Designing a nanobody against the flagellar protein FliS

The target is FliS, a flagellar protein from Alphaproteobacteria, and the binder is a 112-residue nanobody.

Target sequence: MQHNVHQLGVQAYGAARRTQTPLRVIVELYDAMLCAVAHAKQAKLEGRPENEFRAVERATQVLLGLDGVLNHDDSRARPLAETLHAYYKTTLVQVHRARAAKSPDAELRYASVQRQILTMREAFAAVAGVPSLVAQRSEKTA

Starting nanobody: EVQLVESGGGLVQAGGSLRLSCVASGINVNLAFMAWYRQPPGNERDWVATIVGPPIRYADSVKGRFTVSRDNAKNTLYLQMNSLEPEDTATYYCWDYIRKIWGQGTLVTVSS

The site is largely helical. It combines nonpolar target residues such as Leu80, Met120, Ala123, Phe124 and Val127 with more polar ones such as Arg76, Glu82 and Thr83. The starting nanobody meets it with all three binding loops (CDR1, CDR2 and CDR3) and part of its framework. All structures and binding outcomes here are computed, and none has been measured.

Numbering is sequential along each chain and follows no antibody scheme. Residues belong to the binder unless marked as the target's. Each trial changes the parent sequence, meaning the best design so far, and is compared with it.

1. Is F33S+P54L a predicted upgrade over the parent sequence for binding? Result: No, it's a large downgrade. In the parent, CDR1's Phe33 rests against target Leu80, Ala123 and Phe124, and CDR2's Pro54 against target Thr119 and Met120. The variant cannot be placed reliably. Small, polar serine may leave the nonpolar patch uncovered, though either change could be responsible.

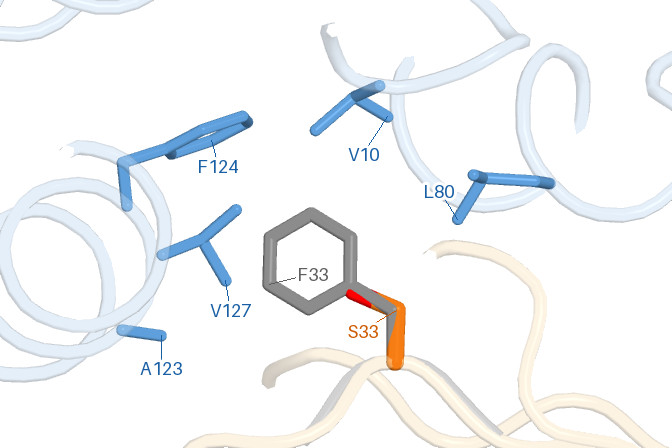
F33S is overlaid on the parent pose near target Leu80, Ala123 and Phe124, with the old side chain gray, the new one orange and target residues blue. Each close-up shows one of several predicted models, with close polar atoms joined by dashes; a bond that most other predictions lack is treated as absent in the text.

2. Is predicted binding gained or reduced with I56K+I98L? Result: Gained. In CDR3, Ile98 touches target Val127, whereas Leu98 also reaches target Phe124, perhaps because it branches farther from the backbone. CDR2 position 56 makes no lasting contact either way. The binder shifts: Phe33 gains target Met120 and Arg99 gains target Val127, while Leu31 and Val52 lose some contact. Both changes carry forward.

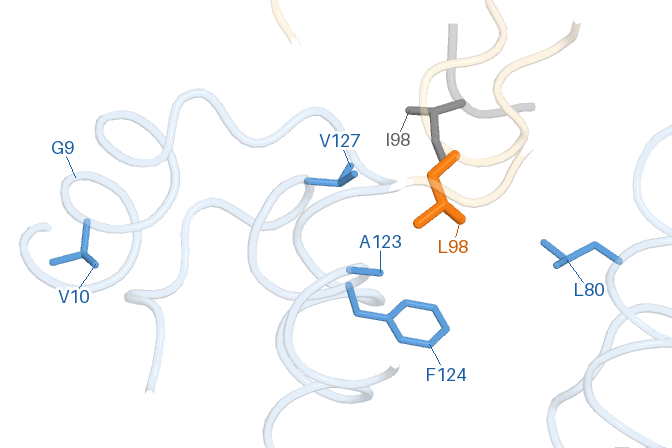
I98L is shown with target Phe124 and Val127.

3. Which direction does the modelled affinity move with T50M+P55V? Result: Sharply downward. In the parent's CDR2, Thr50 lies against target Thr83 and Pro55 against target Tyr87. The variant has no dependable bound structure. Methionine may be too long here, or valine may alter the loop's shape.

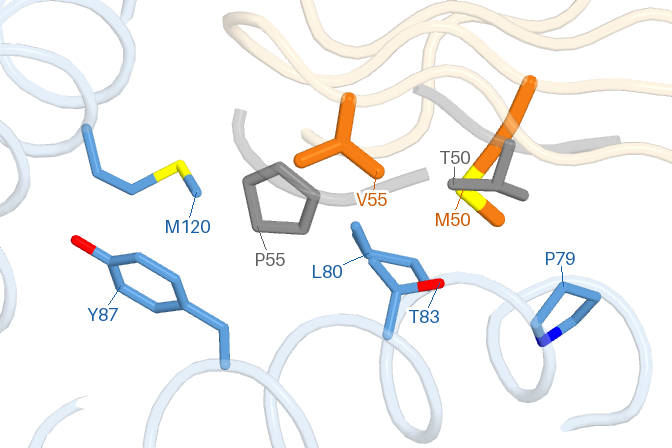
T50M+P55V is shown with target Thr83 and Tyr87.

4. Is Y97F+R99N neutral as far as predicted binding goes? Result: No, it's highly detrimental. In CDR3, Tyr97 contacts target Leu80 and Arg99 contacts target Val127. Removing the tyrosine hydroxyl and replacing the long, charged arginine leaves the binder's placement uncertain, and the two effects cannot be separated.

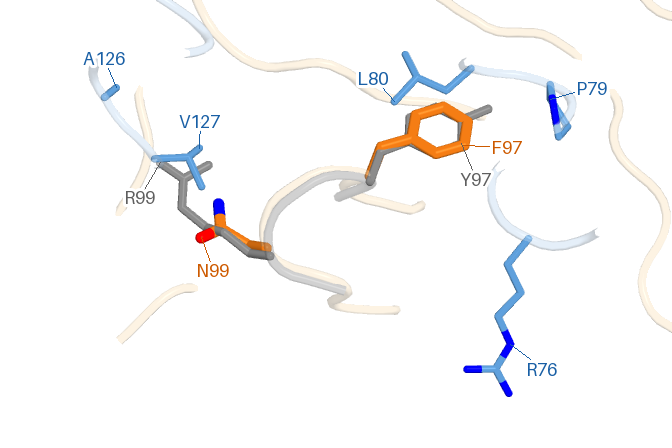
Y97F+R99N is shown with target Leu80 and Val127.

5. Is F33N+R99Y good or bad news for predicted binding? Result: Very bad news. Phe33 covers target Leu80, Met120, Ala123 and Phe124, and Arg99 meets target Val127, but the variant yields no convincing complex. As with serine, a polar residue at 33 probably suits this greasy surface poorly, although R99Y may contribute.

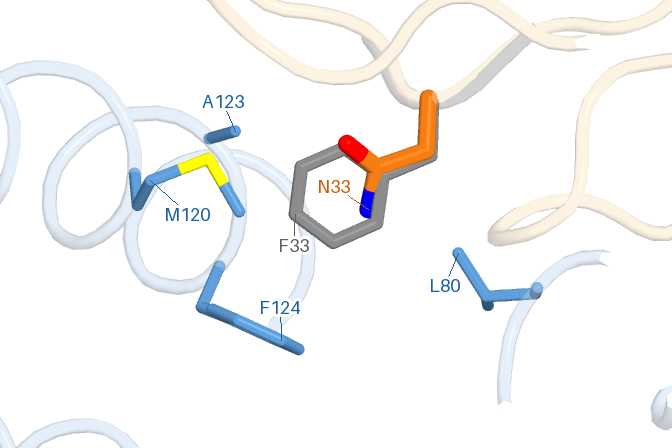
F33N is overlaid on the parent pose near target Leu80, Met120 and Phe124.

6. Does N28T+L98F retain, exceed or fall short of the parent's predicted binding? Result: It exceeds it. Phe98 keeps leucine's contacts with target Phe124 and Val127 and adds target Leu23 and Leu80, suggesting that the ring fills this nonpolar space better. CDR1 position 28 has no stable contact before or after. Leu31 regains target Ala123 and Ala126, and Phe33 picks up target Val127 as Arg99 loses its hold there. Both changes carry forward.

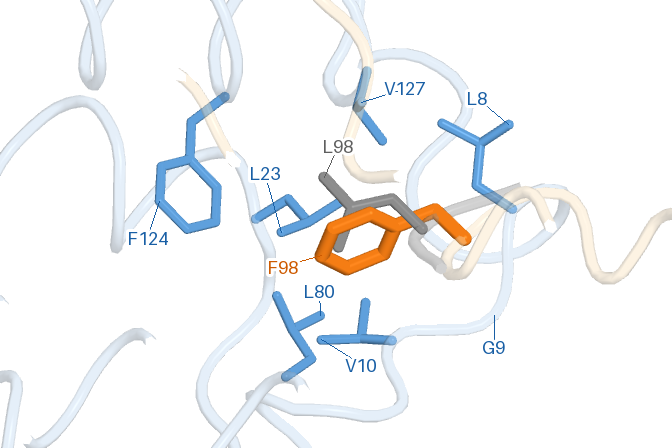
L98F is shown with target Leu23, Leu80, Phe124 and Val127.

7. Is G53S+Y97F an upgrade in modelled binding? Result: No, it's a steep downgrade. CDR2's Gly53 grazes target Thr119, while Ser53 makes no lasting contact. Phe97 meets target Leu80 just as tyrosine does, and Lys100 gains target Leu8. These contacts do not explain the drop, so glycine's flexibility or tyrosine's hydroxyl may matter.

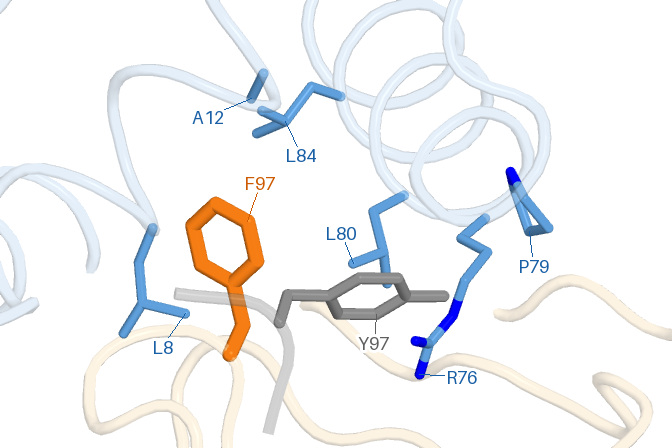
Y97F is shown with target Arg76, Pro79 and Leu80.

8. Is computed binding gained or reduced with V29S+P54F? Result: Reduced. Pro54 sits against target Gln116 and Thr119, whereas the larger Phe54 only brushes them and target Met120. CDR1's Ser29 newly skims target Ala126. The binder shifts, giving Ala32, Val52 and Pro55 new contacts but pulling Leu31 off target Glu122, Ala123 and Ala126. Compact proline may simply fit better.

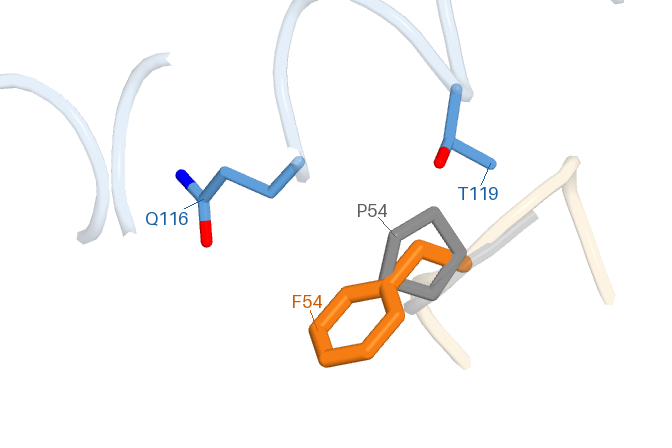
P54F is shown with target Gln116 and Thr119.

9. Which way does the predicted affinity move with T50K+F98N? Result: Far downward. Thr50 adjoins target Thr83, and Phe98 nestles among target Leu23, Leu80, Phe124 and Val127. No reliable placement emerges for the variant. A long, charged side chain at 50 and a polar amide at 98 are both plausible mismatches.

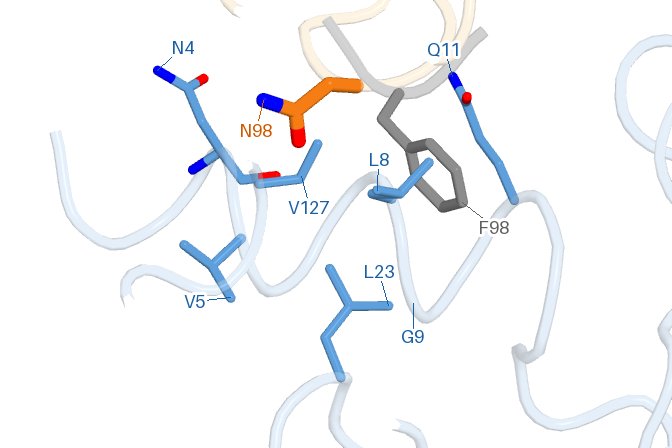
F98N is shown with target Leu23 and Val127.

10. Is V52L+R57Y neutral for modelled binding? Result: No, it's strongly detrimental. In CDR2, Val52 contacts target Met120, and Arg57 lies along target Glu82 and Thr83. How the variant would sit is unclear. Leucine may crowd the interface, while tyrosine gives up a positive charge beside an acidic residue.

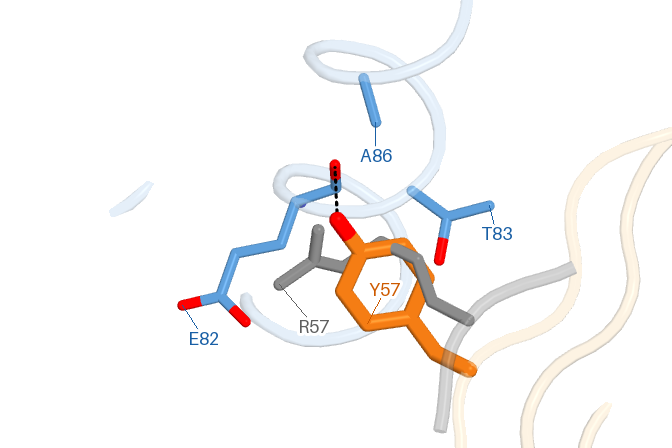
R57Y is shown with target Glu82 and Thr83.

11. Is L31W+F98W good or bad news for expected binding? Result: Very bad news. Trp31 loses leucine's contacts with target Glu122, Ala123 and Ala126. Trp98 keeps target Leu23 and Val127 but trades target Leu80 and Phe124 for target Tyr13 and Ala16. The binder moves and Phe33 leaves target Met120, suggesting that one or both tryptophans are too bulky.

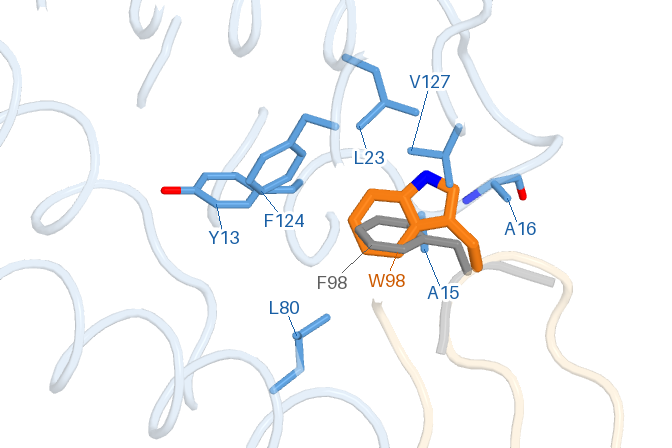
F98W is shown with target Tyr13, Ala16, Leu23 and Val127.

12. Does P55L+R99Q retain, exceed or fall short of the parent's computed binding? Result: It exceeds it. Leu55 keeps proline's contacts with target Tyr87 and Met120 and adds target Thr83, plausibly through its longer reach. Gln99 loses arginine's faint touch on target Ala126 and Val127. As the binder resettles, Leu31 loses its contacts, Asn30 meets target Val127, Ala32 meets target Ala123, and framework Tyr37 hydrogen-bonds to the backbone of target Ser75. Both changes carry forward.

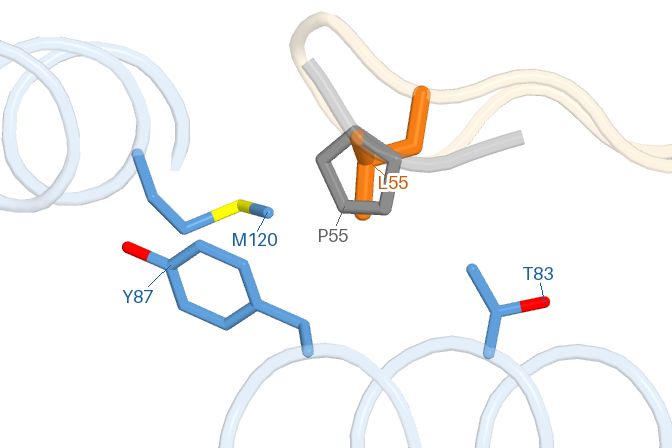
P55L is shown with target Thr83, Tyr87 and Met120.

13. Is A32K+V52Y an upgrade in predicted binding? Result: No, it's a major downgrade. CDR1's Ala32 faces target Ala123, and Val52 now sits among target Leu80, Thr83, Leu84 and Met120. The variant finds no convincing fit, possibly because these positions leave little room for much larger side chains.

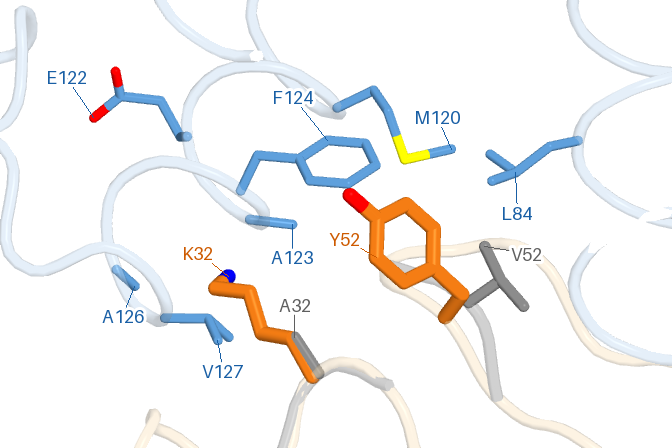
A32K+V52Y is overlaid on the parent pose near target Leu84, Met120 and Ala123.

14. Is modelled binding gained or reduced with V52S+R57M? Result: Greatly reduced. In the parent, Val52 occupies that mostly nonpolar cluster and Arg57 hydrogen-bonds to target Thr83. The variant's contacts are uncertain, but serine offers less nonpolar surface and methionine's side chain cannot donate that bond, so both may contribute.

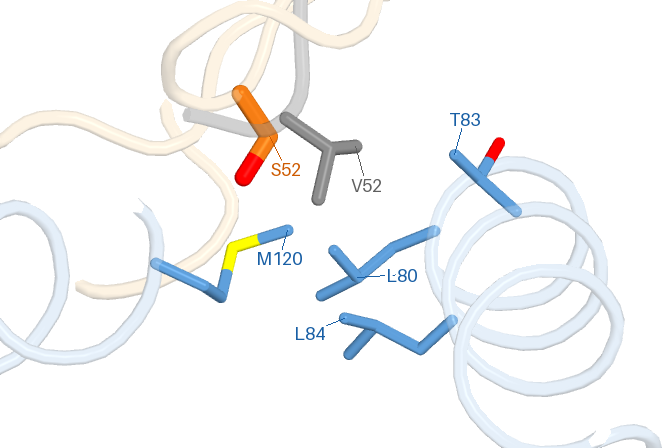
V52S is overlaid on the parent pose near target Leu80, Thr83, Leu84 and Met120.

15. Which direction does the expected affinity move with R57Y+Y97W? Result: Steeply downward. Arg57 bonds to target Thr83, while Tyr97 lies against target Arg76, Ala77 and Leu80. The variant cannot be positioned with confidence. Tyrosine may not reproduce arginine's bond, and tryptophan may overfill position 97.

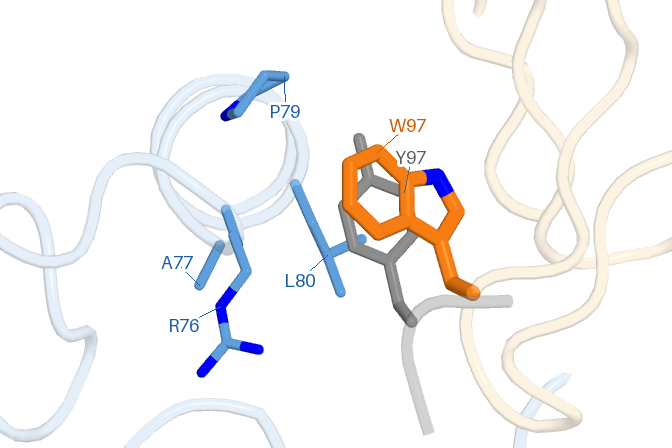
Y97W is shown with target Arg76, Ala77 and Leu80.

16. Is P54V+F98L neutral for predicted binding? Result: No, it's severely detrimental. Val54 keeps target Thr119 but loses target Met120. Leu98 holds only target Val127, giving up target Leu23, Leu80 and Phe124, and Tyr37 loses a hydrogen bond to the backbone of target Arg76. This fits a preference for phenylalanine at 98 without isolating it.

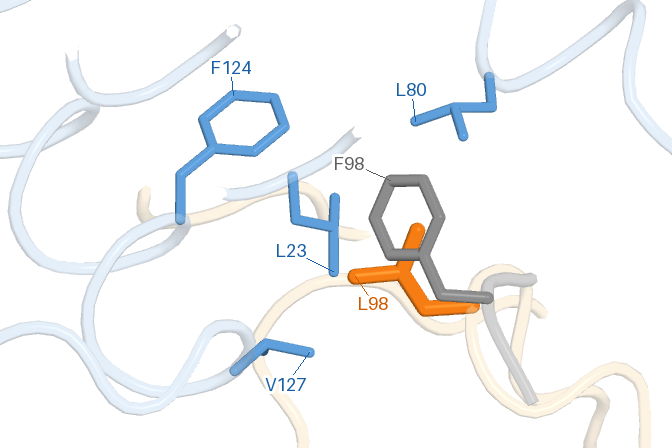
F98L is shown with target Leu23, Leu80, Phe124 and Val127.

17. Is P54R+Y97H good or bad news for computed binding? Result: Very bad news. Pro54 rests on target Thr119 and Met120, and Tyr97 on target Arg76, Ala77 and Leu80. The variant gives no trustworthy complex. Flexible, charged arginine and the smaller histidine ring may each weaken that packing.

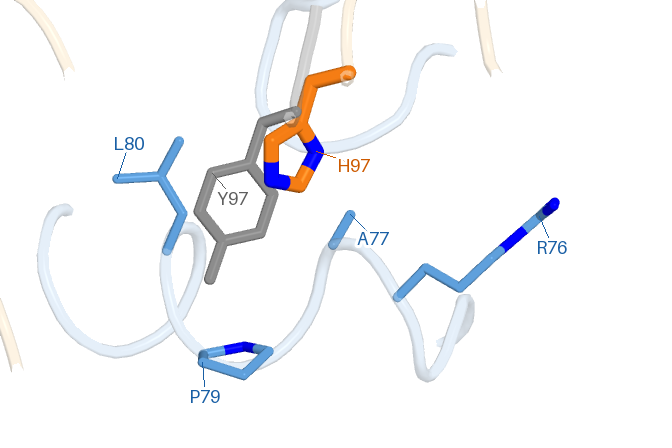
Y97H is shown with target Arg76, Ala77 and Leu80.

The best design comes from trial 12. It carries N28T+P55L+I56K+I98F+R99Q relative to the start and is predicted to bind far better, with a confidently modelled interface.

Final sequence: EVQLVESGGGLVQAGGSLRLSCVASGITVNLAFMAWYRQPPGNERDWVATIVGPLKRYADSVKGRFTVSRDNAKNTLYLQMNSLEPEDTATYYCWDYFQKIWGQGTLVTVSS

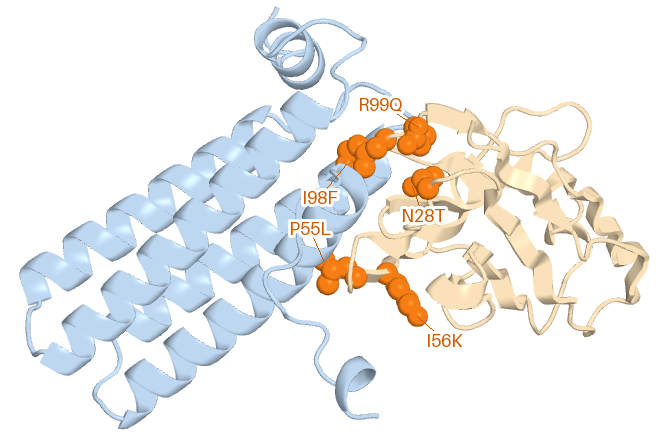
The final complex is shown with the target pale blue, the binder pale orange and side chains that differ from the start as orange spheres.

The predictions favor a binder that covers the nonpolar surface around target Leu80, Met120, Phe124 and Val127 with closely fitting side chains. Phe33 and Phe98 supply aromatic rings, Ala32, Val52 and Pro54 stay compact, and Leu55 reaches target Tyr87. Around them, Arg57 hydrogen-bonds to target Thr83, while Tyr37, Trp95, Tyr97 and Trp102 gather at target Arg76, the first two bonding to its backbone. The changes at 28, 56 and 99 make no lasting contact and may be passengers.

Because every trial pairs two changes, preferences at single positions remain inferences. The predictions lean against small polar residues at 33, 52 or 98, extra bulk at 32, 50 or 52, tryptophan at 31 or 98, and replacing Pro54, Arg57 or Tyr97.